Fitting a nanobody to a TonB C-terminal domain

Charged side chains are comfortable in water, and a binder that covers them has to offer suitable partners in exchange. Nonpolar surface asks instead for a close fit in shape. This site, on a TonB C-terminal domain-containing protein from Sorangium, poses both problems, with arginine-rich loops lying beside partly hydrophobic strands. The binder here is a nanobody, and all its structures and binding outcomes are computed predictions, with no assay behind them.

The target sequence is: MRCLEPGEADAGWLPPSPQPEPPPDDAGAPPDGGAPDAAPIDGGVPDASIVSAPPPLVEVREPEFMNGDVPNVAKRLEKVSTDLAQCVADHGGLSGASGSVKIQFLVRVRGRAEGVEILESRGVTSDAQRCIRQFLKNRAIGTPSADPVGVTVTLSLRAAK

The starting nanobody is: QVQLQESGGGLVQAGGSLRLSCAASGRRFSIFPFGWYRQAPGKERELVATIYNDGDTDYADSVRGRFTIARDNAKNTVYLQMNSLNPEDTAVYYCNAAGFDRVSGSLISYWGQGTQVTVSS

Predicted structure:
């Protein structure tokens, strides 16, 4: 039996990863910068905190693929478009009437989005982008035609109202 | 470009442990997600564990709680610690790195040669 040569590392050793184990929830993810309640105060009395505009409308544009395709990816993204819009609303909203987020990830045989990155964005805060990336990370996104398939997709955003 | 070399496989008794290593060559080690896959005879290759470029991990349900994936960027090495092994874990284990080349934008995927793990009852 020859699993190891003399002098090789013993079983049970893990790399020195001093502590990474951050709990999954950092008690409110403060790095978002927070949308200040944009708060200006109208002399009127509308009670609504003024920056309660609805989440933007999200359109999933046609995905581009590398090394194959993921036939249902657009449909899967459309089903969660409200959650994606909420990332934007919770983190500063759109800075103008429209915006966009270009997202890239790969899909392996498990059918999940891996390596999610924002390649380009317009009108969307860094905290909103982080929320979108974290939401999509490891999410079931469809069966790929090859392993891996690269997916690039753009979300077009427009202010509601 | 990344080249991968696995080591640490072998024969072990049920209930035992092994640690697999995947040594990566290339200056961009820390930017790739890595996966450990396994393929038992007559079965499809399956993903066992993933470590993402930000350090987050994920596991197949069949190994969750028993296997741990980790990376050491200073040594350009990814590890799979396998505890409480049972005969169903017998397979060839492969390391994979895949991602997008920042310069060309191309999708890349690199595989190691595989290392045999045999768990005897």
């Amino acid at each position: 039996m020859r699993c190891l040569e003399p002098g090789e590392a013993d079983a049970g050793w893990l790399p020195p990863s001093p502590q990474p184990e951050p709990p999954p929830d950092d008690a409110g993810a403060p790095p978002d910068g927070g949308a200040p309640d944009a708060a200006p105060i109208d002399g009127g009395v509308p009670d609504a905190s003024i920056v309660s505009a609805p989440p933007p409308l999200v359109e999933v544009r046609e995905p581009e693929f590398m090394n194959g395709d993921v036939p249902n990816v657009a449909k899967r993204l459309e089903k969660v478009s409200t959650d994606l819009a909420q990332c934007v609303a919770d983190h500063g909203g759109l800075s103008g009437a429209s915006g966009s987020v270009k997202i890239q990830f790969l899909v392996r045989v498990r059918g999940r989005a891996e390596g999610v990155e924002i390649l380009e964005s317009r009108g969307v805060t860094s905290d909103a982008q982080r929320c979108i990336r974290q939401f999509l990370k490891n999410r079931a996104i469809g069966t790929p035609s090859a392993d891996p398939v690269g997916v690039t997709v753009t979300l077009s955003l427009r202010a509601a109202k | 470009q990344v080249q991968l070399q696995e080591s640490g496989g072998g024969l072990v008794q049920a209930g035992g442990s092994l640690r697999l290593s995947c040594a990566a060559s290339g200056r961009r080690f820390s930017i790739f997600p890595f996966g450990w896959y396994r393929q038992a005879p007559g079965k499809e290759r399956e993903l066992v564990a993933t470590i993402y470029n930000d350090g987050d991990t994920d596991y197949a349900d069949s190994v969750r709680g028993r296997f741990t994936i980790a990376r050491d960027n200073a040594k350009n090495t990814v590890y799979l610690q396998m505890n409480s092994l049972n005969p169903e874990d017998t397979a060839v284990y492969y390391c994979n790195a895949a991602g997008f080349d920042r310069v060309s934008g191309s999708l890349i995927s690199y595989w190691g040669q595989g290392t045999q793990v045999t768990v005897s009852s």

Residues are numbered sequentially along each chain, without an antibody numbering scheme. Each variant is made from the best design so far and compared with it.

The first variant combines P33G in the binder's CDR1 with G105R in CDR3. P33 has no lasting contact with the target, and G105 only grazes the target's M66. The predicted outcome for binding is a large improvement, and both replacements are carried forward.

The backbone of G33 now hydrogen bonds to target R108, while binder R105 still only brushes M66. As the nanobody shifts, its Y37 settles against target D147, its L47 meets R108, and its D58 gains a salt bridge to target R112. Framework contacts with target W13 are lost. Removing the rigid proline ring may let the backbone reach R108, but neither replacement can be credited separately.

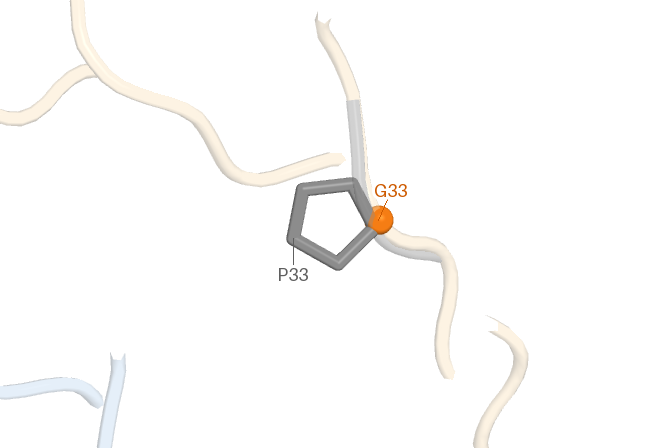
P33G is shown with the old side chain in gray and the new residue in orange; target residues, blue in the close-ups, are too distant to appear here. These views use one predicted model apiece and draw its polar contacts as dashes; only those that persist from model to model count as bonds in the text.

The next replacement is F100W in CDR3. The binder's F100 rests on a patch of strand formed by the target's M66, Q104, F105, L106 and G150. Judged against the best design so far, this variant's modelled hold is neither firmer nor looser, so F100 stays. Tryptophan keeps most of the patch, gives up L106 and hydrogen bonds to the backbone of target F105. The gains and losses may roughly cancel.

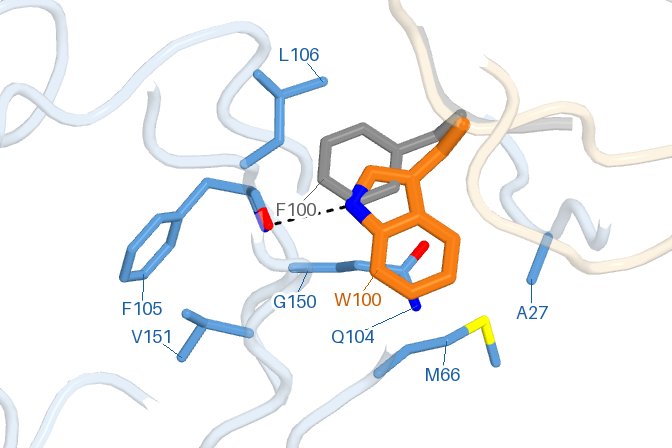
F100W is shown with target A27, M66, Q104, F105, L106, G150 and V151.

The binder's N96, in CDR3, hydrogen bonds to target R108. N96D is expected to lower affinity sharply, and it is set aside. The aspartate does form a salt bridge with R108, but the pose shifts, binder G33 and L47 lose their contacts with that arginine, and binder Y37 stops packing against target D147. The new charge pair seems to come at the expense of the arrangement around it.

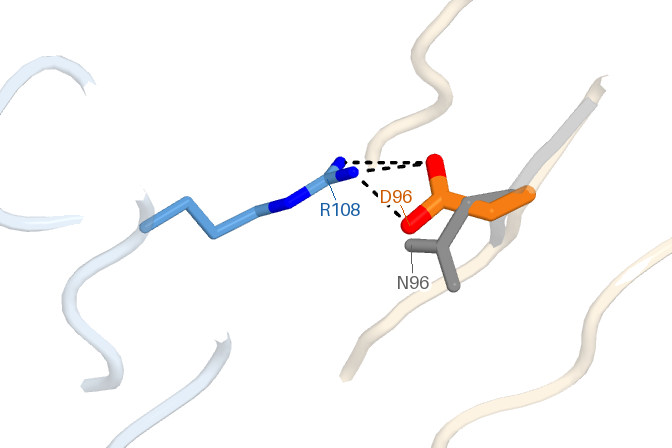
N96D is shown beside target R108.

Another variant pairs D56T in CDR2 with A97Y in CDR3. D56 lies against target K137, and A97 just reaches target R108. After these replacements, the binder is predicted to hold on much more loosely, so neither is kept. Neither new side chain finds a steady partner, although binder I31 now meets target W13 and binder F32 meets target L106 and G115. The cost could come from removing an acid near a lysine, from fitting a bulky ring in place of alanine, or from both.

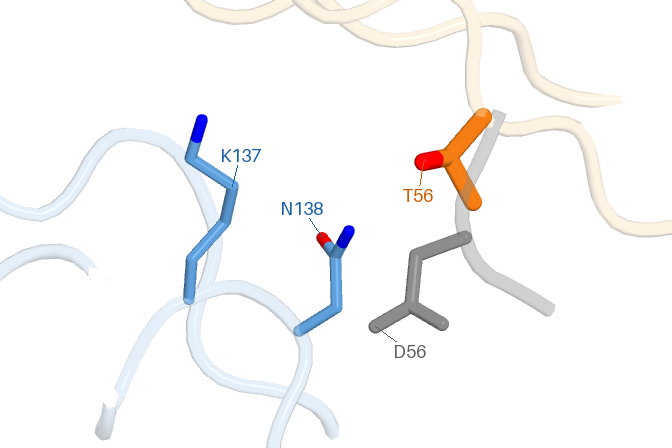
D56T is shown with target K137 and N138.

N96S puts a shorter neutral side chain in place of the binder asparagine that bonds to target R108. The computed outcome is a steep decline in binding, and N96 remains. Serine also hydrogen bonds to R108, so the contacts alone do not explain the loss. Taken with N96D, it suggests that asparagine's particular reach and bonding geometry matter.

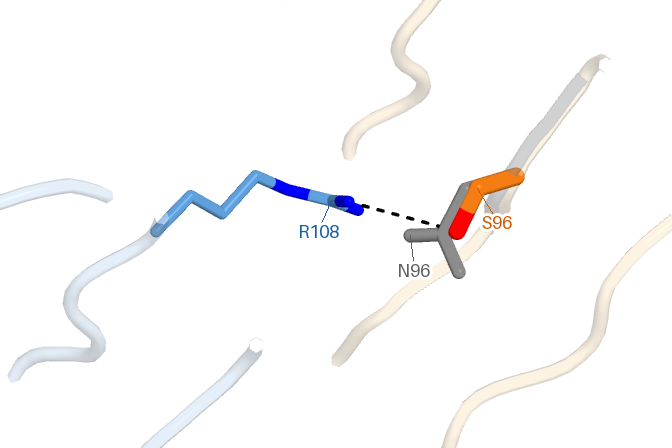
N96S is shown beside target R108.

S109D adds an acid to CDR3, at a serine that lightly touches target P148. Against the best design so far, the variant's predicted hold is far looser, and it is dropped. No reliable pose emerges, so its contacts are unknown. One possibility is that a negative charge is unwelcome beside that proline and the neighbouring target D147.

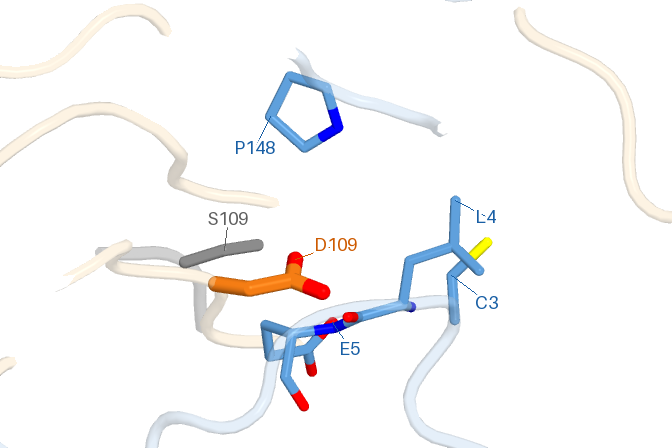
S109D is overlaid on the earlier pose, with target C3, L4, E5 and P148.

Y52K in CDR2 comes together with S104Y in CDR3. The binder's Y52 leans on target E114 and N138 and hydrogen bonds to the latter, while its S104 has no regular partner. The pair is expected to reduce affinity greatly and is not retained. K52 keeps the E114 contact and the hydrogen bond but loses the packing against N138, Y104 finds no steady contact, and binder L47 leaves target R108. A lysine may be poorly suited to such a positive neighbourhood, though the new tyrosine could also be responsible.

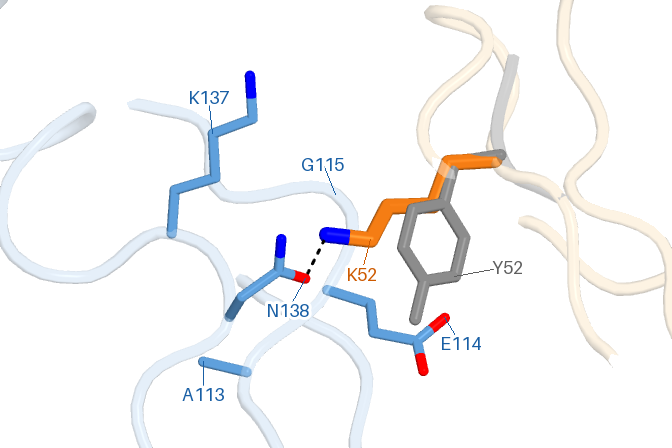
Y52K is shown with target A113, E114, G115, K137 and N138.

The binder's N53, in CDR2, makes only glancing contact with target E117. After N53V, the nanobody is predicted to hold on more tightly, and this becomes the best design so far. Valine itself has no persistent target contact, but in the shifted pose binder R105 hydrogen bonds to target Q104 through both backbone and side chain. The benefit is probably indirect, perhaps through the way a branched, nonpolar residue shapes its loop.

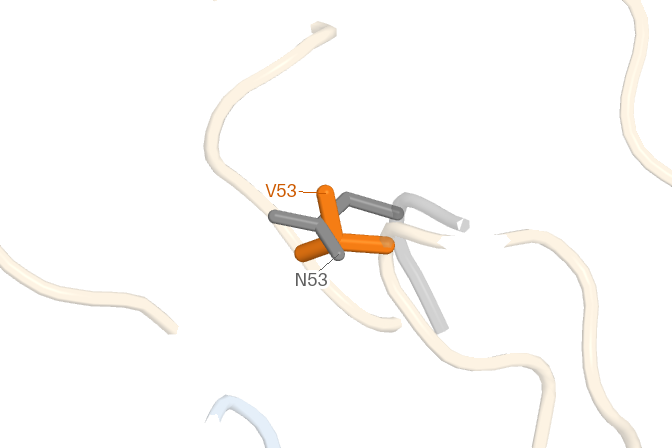
N53V is shown with no target residue near enough to draw.

G33T and A98L enlarge two small binder residues. G33 supplies the backbone hydrogen bond to target R108, and A98, in CDR3, skims target L106, R108 and P148. The predicted result is a large decline in binding, so both small residues stay. The variant cannot be placed on the target with confidence. Crowding around R108 is a plausible cause, and either replacement could produce it.

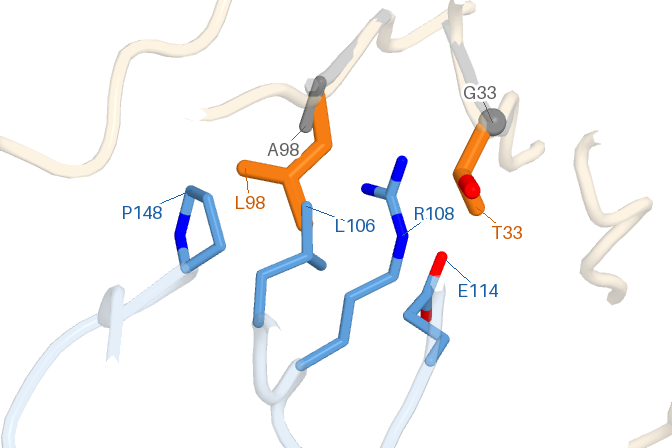
A98L and G33T are overlaid on the earlier pose, with target L106, R108, E114 and P148.

F100Y adds a hydroxyl to the binder ring that covers target M66, Q104, F105, L106 and G150. Compared with the best design so far, its modelled grip is much weaker, and F100 is retained. There is no dependable pose to inspect. Since the larger tryptophan is tolerated in an earlier design, size alone is an unlikely explanation. The hydroxyl may point into a spot that offers it neither room nor a partner.

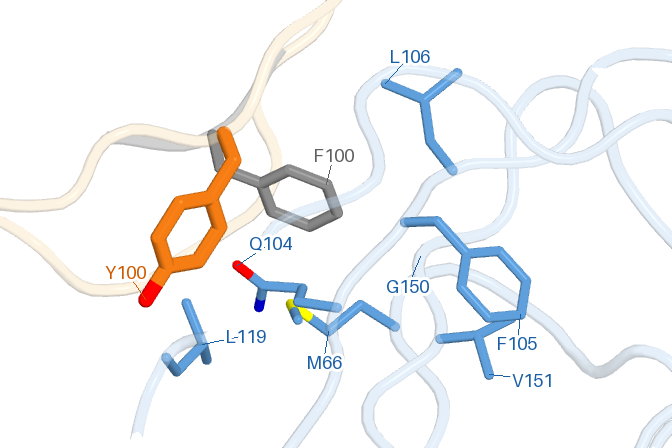
F100Y is overlaid on the earlier pose, with target M66, Q104, F105, L106, L119, G150 and V151.

In CDR2, the binder's D54 forms a salt bridge with target K137. D54N is expected to lower affinity substantially and is not adopted. Asparagine only brushes target E117 and R133. Binder D58 also loses its bridge to target R112, and binder R105 loses its bonds to target Q104. Because the amide is nearly the same shape as the acid, the missing charge is the likely cause.

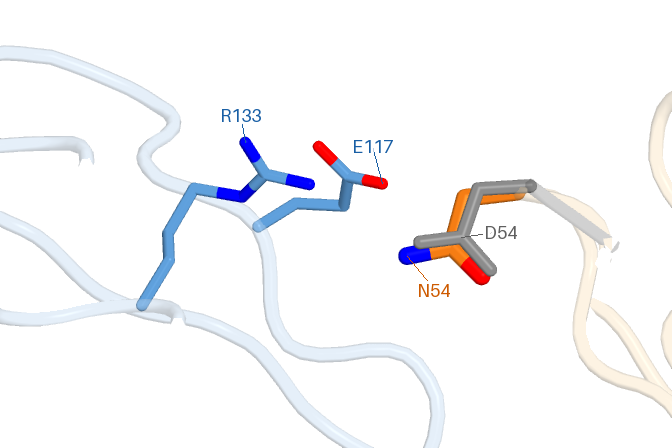
D54N is shown with target E117 and R133.

Next door in CDR2, G55 has no stable contact with the target. After G55P, the binder is computed to hold on about as tightly as the best design so far, which keeps its glycine. Proline makes no stable contact either. The nanobody adopts a different pose, however, so a similar outcome need not mean that stiffening this loop leaves the interface undisturbed.

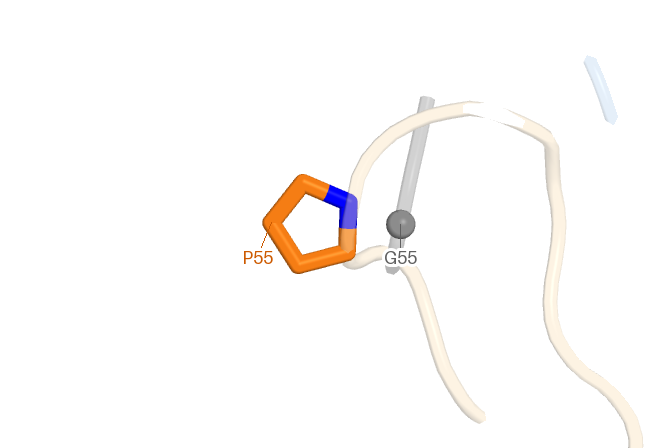
G55P is shown with no target residue within drawing distance.

D54T swaps the binder acid paired with target K137 for a small, neutral, branched residue. The predicted outcome is a severe decline in binding, and D54 stays. Threonine scarcely reaches K137, and binder R105 loses its side-chain bond to target Q104. A new salt bridge from binder R102 to target E117 evidently does not compensate. As with asparagine, the result points to a need for negative charge here.

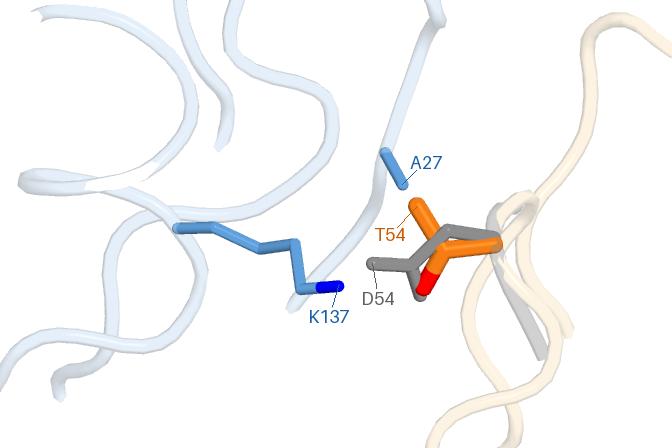
D54T is shown with target A27 and K137.

R105T shortens the CDR3 arginine that lies against target L119 and bonds to target Q104 through backbone and side chain. Judged against the best design so far, the predicted hold is essentially unchanged, and R105 remains. Threonine preserves the backbone bond and the L119 contact. This suggests that arginine's charge and side-chain hydrogen bond add little in this design.

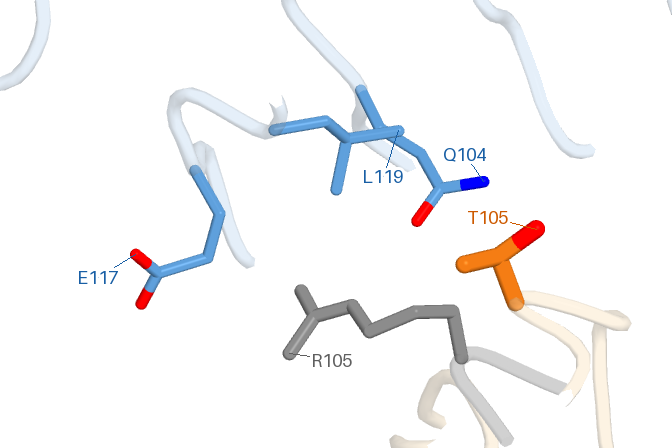
R105T is shown with target Q104, E117 and L119.

Y52T removes the CDR2 ring that rests on target E114 and N138 and hydrogen bonds to N138. It is expected to raise affinity and is carried forward. Threonine keeps only the E114 contact, but its surroundings rearrange. Binder D54 trades target K137 for R133, binder D56 settles against N138, and binder R102 bridges to target E117, while binder L47 leaves target R108. A small neutral residue may let the charged groups find better positions, which the long, positive lysine tried earlier might not allow.

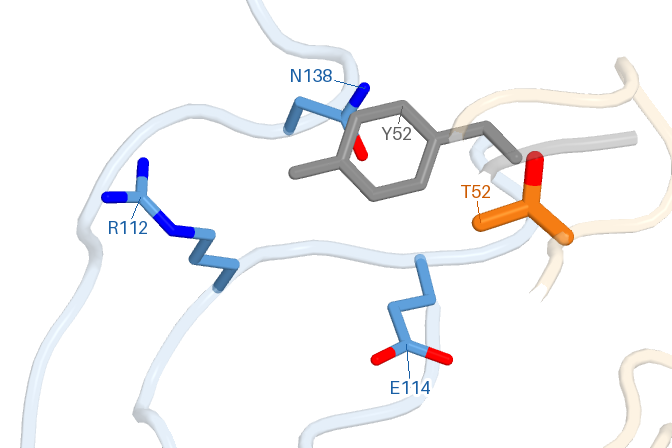
Y52T is shown with target R112, E114 and N138.

D54S and D58F replace two CDR2 acids. D54 now pairs with target R133, while D58 lies against target R110 and forms salt bridges with it and target R112. After both replacements, the binder is predicted to hold on more loosely, and they are not kept. Serine has no steady partner, and phenylalanine retains only the packing against R110. Binder D56 and R102 lose their contacts with target N138 and E117, respectively, although a close approach of like charges, binder R64 and target R110, also disappears. Lost charge pairing probably explains the decline, but each replacement's share is unknown.

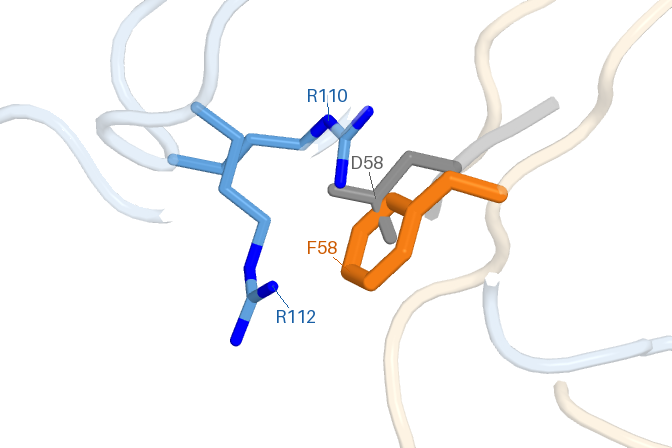
D58F is shown with target R110 and R112.

The best design overall carries P33G, Y52T, N53V and G105R. It is predicted to bind far better than the starting nanobody, and its interface is modelled with confidence.

Its sequence is: QVQLQESGGGLVQAGGSLRLSCAASGRRFSIFGFGWYRQAPGKERELVATITVDGDTDYADSVRGRFTIARDNAKNTVYLQMNSLNPEDTAVYYCNAAGFDRVSRSLISYWGQGTQVTVSS

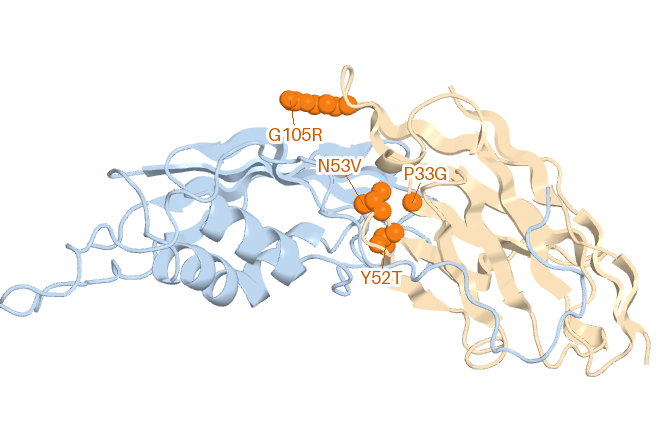
The whole final complex is shown with the target in pale blue, the binder in pale orange and the side chains that differ from the start as orange spheres.

The predictions favor a binder that surrounds target R108 with well-placed neutral partners: the backbone of G33 and the side chains of Y37 and N96. On the strands around target M66 and L106, they favor hydrophobic cover from binder F100 and L107, with tryptophan an acceptable alternative at 100. At binder position 105, either arginine or threonine supports the backbone bond to target Q104 and the contact with target L119.

Facing the target's R110, R112, R133 and K137, the predictions favor an acidic CDR2, with aspartates at 54, 56 and 58 alongside threonine at 52 and valine at 53. The case is clearest for D54, since the other acids are replaced only in paired variants. The binder changes to avoid are neutralizing D54, putting aspartate or serine at 96, tyrosine at 100 or aspartate at 109, and enlarging 33 and 98 together. Even on this arginine-rich site, an acid appears to help predicted binding only where it fits the contacts around it.